Researcher: The target is a RelE/StbE family addiction module toxin from the Terrabacteria group: MNYQIKFIPEALNDMKRLDHSVQPQVVKGIQKVSQNPVSINQGGYGKPLGNKDGTNLAGLYKIKFRGIGIRVVYSVEEHDGVMNIIVVSVRADNQVYQEAAKRRTKHDL

The starting binder is a nanobody: QLQLVESGGGLVQAGGSMRLSCAASRNYFFVARGWHRQAPGKQRELVAKIFIDQASYADSVKGRFTISRDNTKNTVYLQMNSLKVEDTAVYYCAAKDLGKGDHYWGQGTQVTVSS

Predicted complex (target, then binder):
């Protein structure tokens, strides 16, 4: 059973900035994860983020698109069946995770 | 509790223009938005859709209608130019959830094109 996929406004803008040739692959990957976006430790597809370089990312998950260098960061509302897309980025460094934490706080996710 | 609210419909003379708006409540949930229409006695048909920022159109409206979105207002527009009597219909905005695949519909707005 798929979760509903919600983009915050900043994440939709992230998607618009991607090359149109890679947008379908990112969408397909998000759709696949939405089938069970909870932690891999619970049998889902979600790769949990923990604390990274002093940034608290507990409760957030990532999707890596290795062939195109894209990272997606999301959270899960398990009771409501919602997967919240927070960041879509070509970066894989500390800056993307700091941005995810900032957006999470802004949107109370 | 996604709510889609259309506005901008009404009466217009053939050859005229009209812009429809569709606001979604609070936040967007959907990268896939669109417009459909249903004329009396006909099946509902797709008019235009926008996926992220990429638009596509039914052949009957290509070159005359333009779909666009404003993410800051969570709103999708349909600019309709060179209107024909055949464009008379109730126009519905739509959103499609990428995960579950369900469609969500507005209440519809009447567009009437008089000759």
């Amino acid at each position: 059973m798929n979760y509903q996929i919600k983009f915050i406004p900043e994440a939709l803008n992230d998607m618009k900035r991607l090359d149109h040739s890679v947008q379908p692959q990112v969408v397909k990957g998000i759709q696949k994860v939405s089938q069970n976006p909870v932690s891999i430790n619970q049998g889902g597809y979600g790769k949990p983020l923990g604390n990274k370089d002093g940034t608290n990312l507990a409760g957030l998950y990532k999707i890596k698109f290795r062939g195109i260098g894209i990272r997606v960061v999301y959270s899960v509302e398990e009771h409501d069946g919602v997967m919240n897309i927070i960041v879509v980025s070509v970066r894989a460094d500390n800056q993307v995770y700091q941005e995810a934490a900032k957006r999470r706080t802004k949107h109370d996710l | 509790q996604l709510q889609l609210v259309e506005s901008g419909g009404g009466l217009v003379q053939a050859g005229g223009s009209m812009r429809l708006s569709c606001a979604a409540s609070r936040n967007y949930f959907f990268v896939a938005r669109g417009w459909h229409r249903q004329a009396p006695g006909k099946q509902r048909e797709l008019v235009a859709k926008i996926f992220i920022d990429q638009a596509s159109y039914a052949d009957s409206v290509k070159g005359r209608f333009t779909i666009s979105r404003d993410n800051t207002k969570n709103t999708v527009y349909l600019q309709m130019n060179s209107l024909k009597v055949e464009d008379t219909a109730v126009y519905y905005c739509a959103a499609k959830d990428l995960g579950k695949g369900d469609h969500y519909w507005g209440q519809g707005t009447q567009v009437t094109v008089s000759s």

How does it sit?

Modeller: Every structure and binding outcome here is computed, not measured. Numbering runs sequentially along each chain, without an antibody scheme.

In the binder's CDR1 loop, Val31 rests against target Phe7 and Leu12. In CDR2, Phe51 meets target Val27, Ile52 lies against Met15, Lys16 and Gln23, and Asp53 and Gln54 hydrogen-bond to His20 and Gln23, respectively. Framework Asn71 hydrogen-bonds to target Asn13. In CDR3, Asp97 bonds to the backbone of target Ile5, Leu98 meets Gln31, and Gly99 and Lys100 reach Asn2. This is our first reference, meaning the best design so far.

Researcher: Does Gln54→Thr + His103→Ala hurt binding?

Modeller: No, it is predicted to help, and this design becomes the reference. Gln54 lies against target His20 and bonds to Gln23, whereas the shorter threonine only grazes His20. Position 103 in CDR3 has no lasting target contact either way. The contacts don't explain the gain, and neither swap can be credited alone.

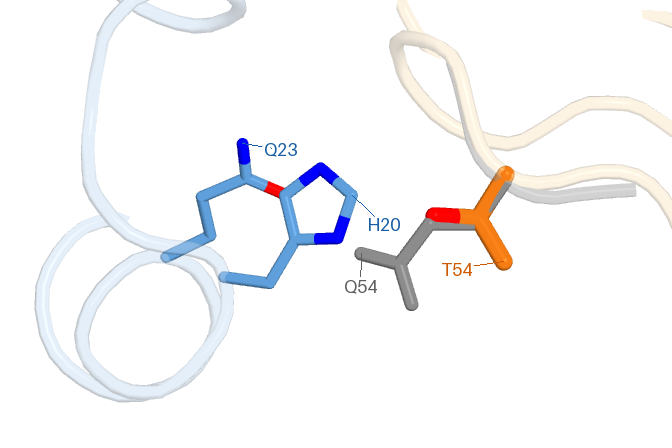
Gln54→Thr beside target His20 and Gln23, with the old side chain gray, the new one orange and target residues blue. The close-ups each come from a single predicted structure, whose polar contacts are dashed; the text goes by what most predictions agree on, which may be fewer bonds.

Researcher: What does Tyr28→Ile + Lys100→Leu do to affinity?

Modeller: It lowers predicted affinity sharply, so the reference stays. There, Tyr28 in CDR1 contacts target Lys6, and Lys100 contacts Tyr3 and Gln4. The swaps remove an aromatic ring and a positive charge, but the variant cannot be placed reliably, so its contacts are unknown.

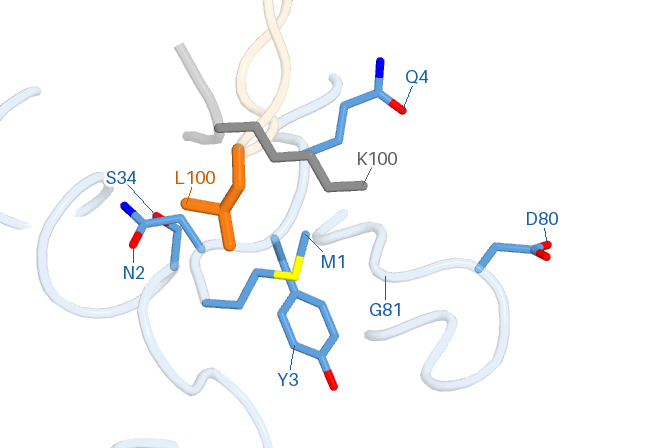
Lys100→Leu overlaid on the reference pose, near target Asn2, Tyr3 and Gln4.

Researcher: How should Val31→Leu + Tyr104→Phe affect complex formation?

Modeller: It is predicted to be strongly disfavoured. In the reference, Val31 fits against target Phe7 and Leu12, and Tyr104 in CDR3 hydrogen-bonds to Gln4. Leucine may crowd that patch, and phenylalanine lacks tyrosine's hydroxyl, but no dependable pose emerges to check either idea.

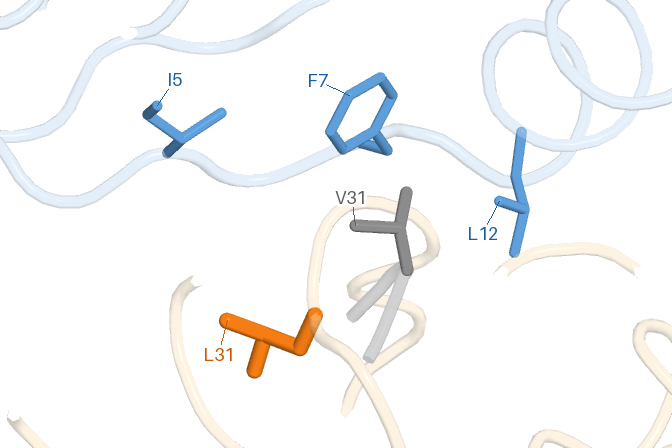
Val31→Leu overlaid on the reference pose, near target Ile5, Phe7 and Leu12.

Researcher: Any binding benefit from Asp97→Gln + Lys100→Leu?

Modeller: None, it's a large predicted liability. Asp97 bonds to the backbone of target Ile5 and touches Gln4, while Lys100 lies along Tyr3 and Gln4. Replacing both charged residues may unsettle CDR3 against this stretch, though the new arrangement is too uncertain to read.

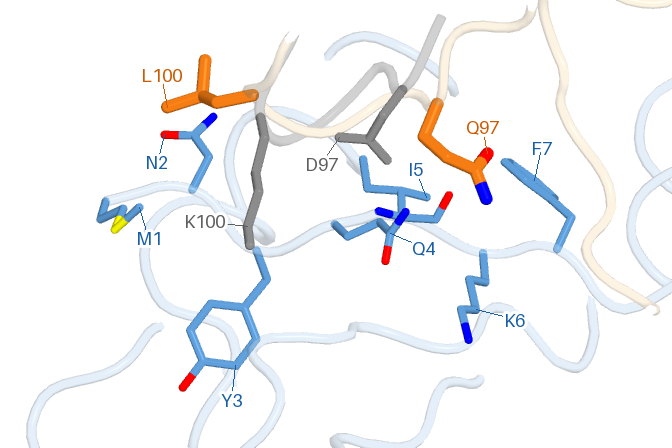
Asp97→Gln + Lys100→Leu overlaid on the reference pose, along target Met1 through Phe7.

Researcher: Does Phe29→Ala hurt binding?

Modeller: No, modelled binding improves, making this the reference. This CDR1 position keeps its backbone-to-backbone hydrogen bond with target Phe7. The ring's packing against Phe7 and Pro9 gives way to alanine against Leu12, and binder Ile52 now reaches Leu12 too. A backbone bond needs no large side chain, and the smaller residue may let the loops settle better.

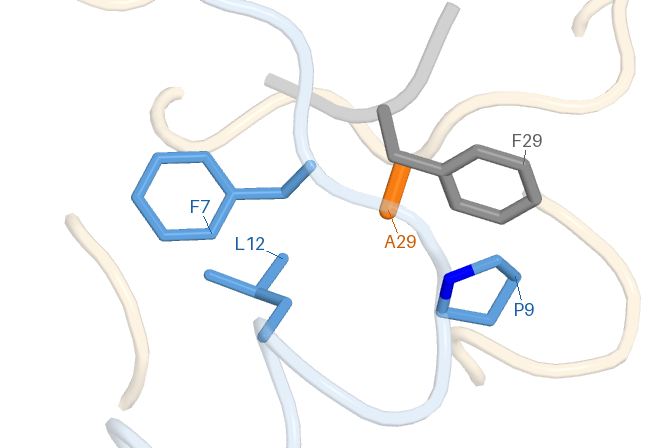
Phe29→Ala beside target Phe7, Pro9 and Leu12.

Researcher: What does Ala32→Phe + Lys100→Leu do to affinity?

Modeller: It raises predicted affinity, and both swaps join the reference. Position 32 in CDR1 makes no sustained target contact before or after. Lys100 lies against target Asn2 and Tyr3, while leucine just brushes Asn2, so these contacts don't account for the gain. Lys100→Leu also appears in two earlier losing designs, which suggests that the accompanying swap or the background matters.

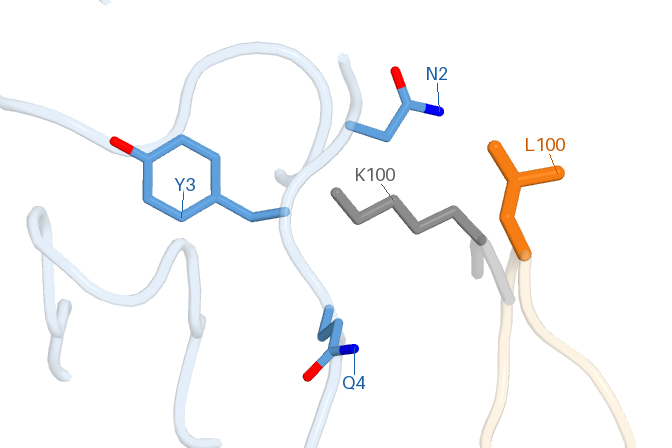
Lys100→Leu beside target Asn2, Tyr3 and Gln4.

Researcher: What is the prediction for complex formation with Asp97→Asn?

Modeller: It is predicted to be disfavoured, so the reference holds. Asp97 now only grazes target Ile5, and the neutral asparagine lightly touches Gln4, Ile5 and Lys6. The clearer change is in CDR1, where Tyr28 loses target Phe7, Ile8 and its hydrogen bond to Asn84. Removing the charge may shift how the binder sits.

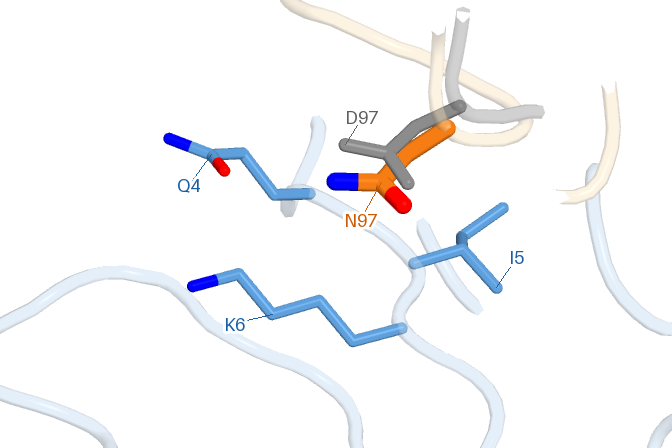
Asp97→Asn beside target Gln4, Ile5 and Lys6.

Researcher: Any binding benefit from Thr54→Tyr?

Modeller: None, predicted binding is far worse. The ring rests on target His20, which threonine hardly reaches, and binder Asp97 gains a salt bridge with Lys6. But binder Tyr28 loses its packing against Phe7 and Asn84. Extra bulk in CDR2 may buy local contact at the expense of the fit elsewhere.

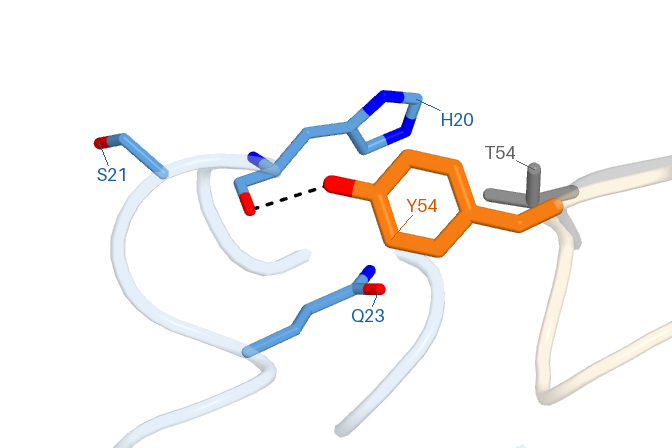
Thr54→Tyr beside target His20, Ser21 and Gln23.

Researcher: Does Thr54→Tyr + Lys96→Arg hurt binding?

Modeller: Yes, it is predicted to hurt badly. In the reference, Thr54 skims target His20, and Lys96 in CDR3 has no persistent target contact. The variant has no trustworthy placement. Arginine keeps the positive charge and fails to rescue the tyrosine swap, but its own effect is unknown.

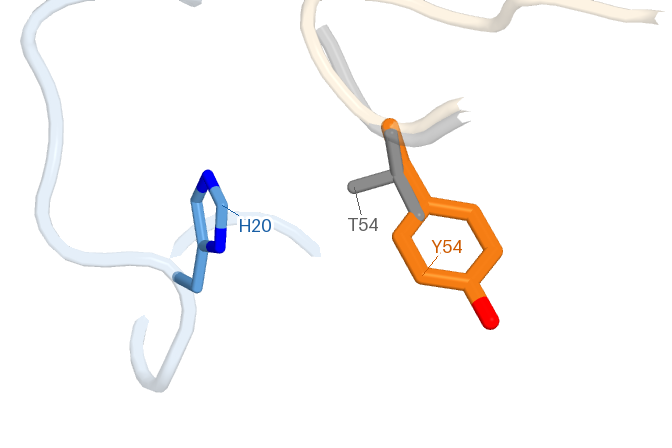
Thr54→Tyr overlaid on the reference pose, near target His20.

Researcher: What does Arg33→Val + Asp97→Asn do to affinity?

Modeller: It greatly lowers computed affinity. Neither residue at CDR1 position 33 holds a target contact, while Asn97 sits more firmly against target Ile5 than aspartate does. Binder Asp53 gains a salt bridge to Lys16, and Tyr104 a hydrogen bond to Gln4. Yet Tyr28 loses its packing with target Phe7, Ile8 and Asn84, and the new polar contacts apparently don't compensate.

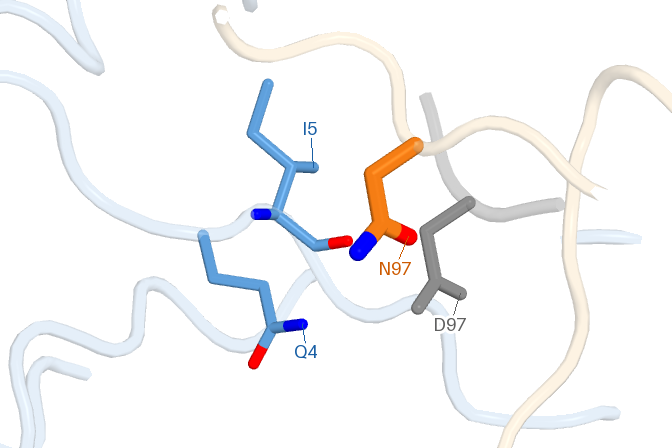
Asp97→Asn beside target Gln4 and Ile5.

Researcher: How should Ile52→Leu + Thr54→Tyr affect complex formation?

Modeller: It is predicted to be heavily disfavoured. Ile52 nestles among target Leu12, Met15, Lys16 and Gln23, with Thr54 just reaching His20. Reshaping both may spoil CDR2's fit to this helical surface, but the variant's pose is too doubtful to say.

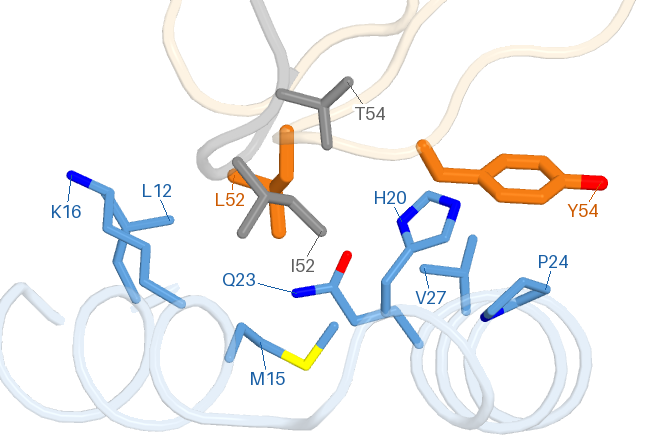
Ile52→Leu + Thr54→Tyr near target Leu12, Met15, Lys16, His20 and Gln23.

Researcher: Any binding benefit from Ile52→Leu alone?

Modeller: None, it's a major liability in the prediction. Leucine keeps target Leu12, Met15 and Gln23 but drops Lys16. Binder Asp97 gains packing with Ile5 and Tyr104 bonds to Gln4, while Tyr28 loses Phe7, Ile8 and its Asn84 bond. Leucine and isoleucine are equal in size but branch differently, so this site seems to select for shape as well as hydrophobicity.

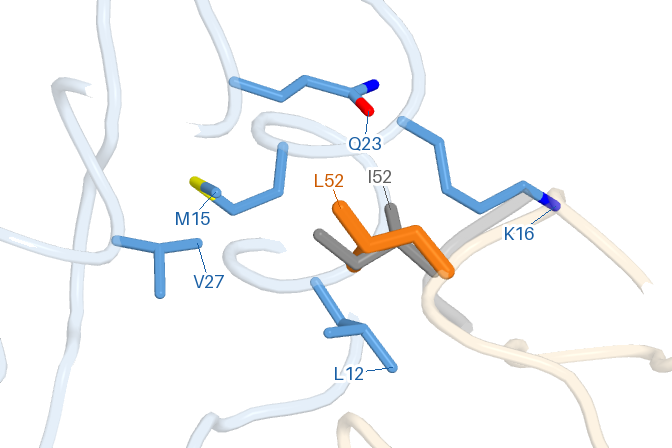
Ile52→Leu among target Leu12, Met15, Lys16, Gln23 and Val27.

Researcher: Does Thr54→Tyr + Asp97→Asn hurt binding?

Modeller: Yes, expected binding falls steeply. Threonine's light touch on target His20 gives way to a tyrosine with no stable contact, while position 97 goes from grazing Ile5 to resting against it. Binder Tyr28 again loses Phe7, Ile8 and the Asn84 bond. Each swap is unfavourable alone, and pairing them repairs neither.

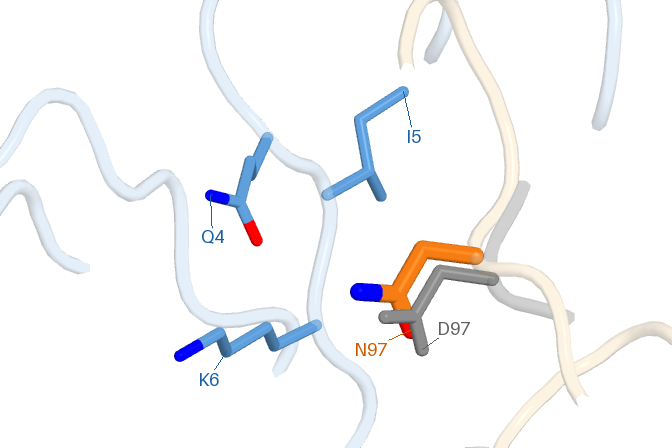
Asp97→Asn near target Gln4, Ile5 and Lys6.

Researcher: What does Tyr28→Val + Val31→Met do to affinity?

Modeller: It lowers modelled affinity by a wide margin. Tyr28 spans target Lys6, Phe7, Ile8 and Asn84, and Val31 meets Phe7. Valine lacks tyrosine's reach and hydroxyl, and methionine may be too long at position 31. With no credible pose and neither swap isolated, the cause stays open.

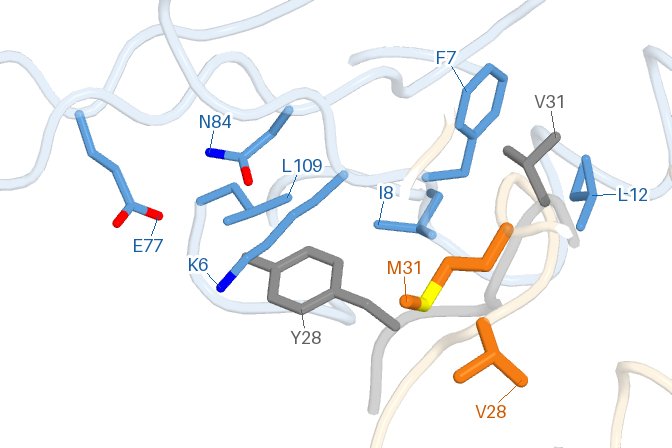
Tyr28→Val + Val31→Met overlaid on the reference pose, near target Lys6, Phe7, Ile8, Leu12 and Asn84.

Researcher: What is the prediction for complex formation with Ala29→Asp?

Modeller: It is predicted to be much less favourable. Ala29 touches target Leu12 and pairs its backbone with Phe7. The variant cannot be positioned with confidence, but burying a carboxylate beside those hydrophobic residues would plausibly be costly, since it must shed water to fit.

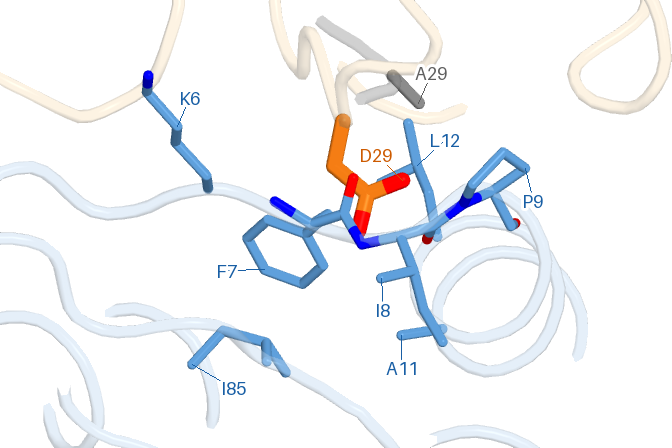
Ala29→Asp overlaid on the reference pose, near target Phe7, Ile8, Pro9 and Leu12.

Researcher: Any binding benefit from Phe30→Tyr + Asp97→Asn?

Modeller: None, predicted binding is much weaker. Either ring at CDR1 position 30 only brushes target Leu12. Asn97 turns a faint contact with Ile5 into packing and a hydrogen bond to its backbone, and binder Arg26 no longer sits near the like-charged Lys6. Both changes look helpful, but Tyr28 loses packing with Phe7 and Asn84, which may matter more.

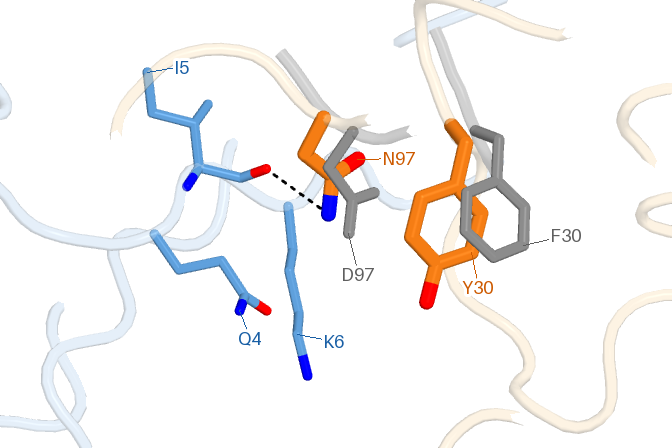
Phe30→Tyr + Asp97→Asn with target Gln4, Ile5 and Lys6.

Researcher: Which design is best overall?

Modeller: The one carrying Phe29→Ala + Ala32→Phe + Gln54→Thr + Lys100→Leu + His103→Ala. It is predicted to bind far better than the start, with a confidently modelled interface.

Its sequence is: QLQLVESGGGLVQAGGSMRLSCAASRNYAFVFRGWHRQAPGKQRELVAKIFIDTASYADSVKGRFTISRDNTKNTVYLQMNSLKVEDTAVYYCAAKDLGLGDAYWGQGTQVTVSS

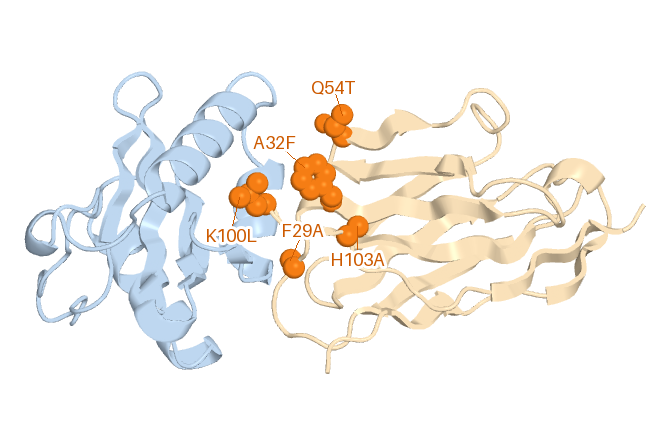
The whole final complex, with the target pale blue, the binder pale orange and side chains that differ from the start as orange spheres.

Researcher: What does this target want from a binder?

Modeller: The predictions favour CDR1 lying along the target strand around Phe7. Binder Tyr28 supplies a ring against Lys6, Phe7 and Ile8 and a hydrogen bond to Asn84. Position 29 pairs with the Phe7 backbone and does best small and uncharged, while Val31 adds compact hydrophobic contact.

On the helical surface, they favour beta-branched Ile52 among target Leu12, Met15, Lys16 and Gln23, with threonine over tyrosine at binder position 54. Hydrophobic Phe51 meets target Val27, and Leu98 meets Ile5, Phe7, Val27 and Gln31. Polar Asp53 bonds to target His20 and Gln23, and Asn71 to Asn13. These four binder residues are never varied, so their alternatives remain unknown.

The predictions argue against aspartate at 29, leucine at 52, tyrosine at 54 and asparagine in place of Asp97. They also favour preserving the whole fit over adding a local contact, since new salt bridges and hydrogen bonds don't rescue designs in which Tyr28 loses part of its hold.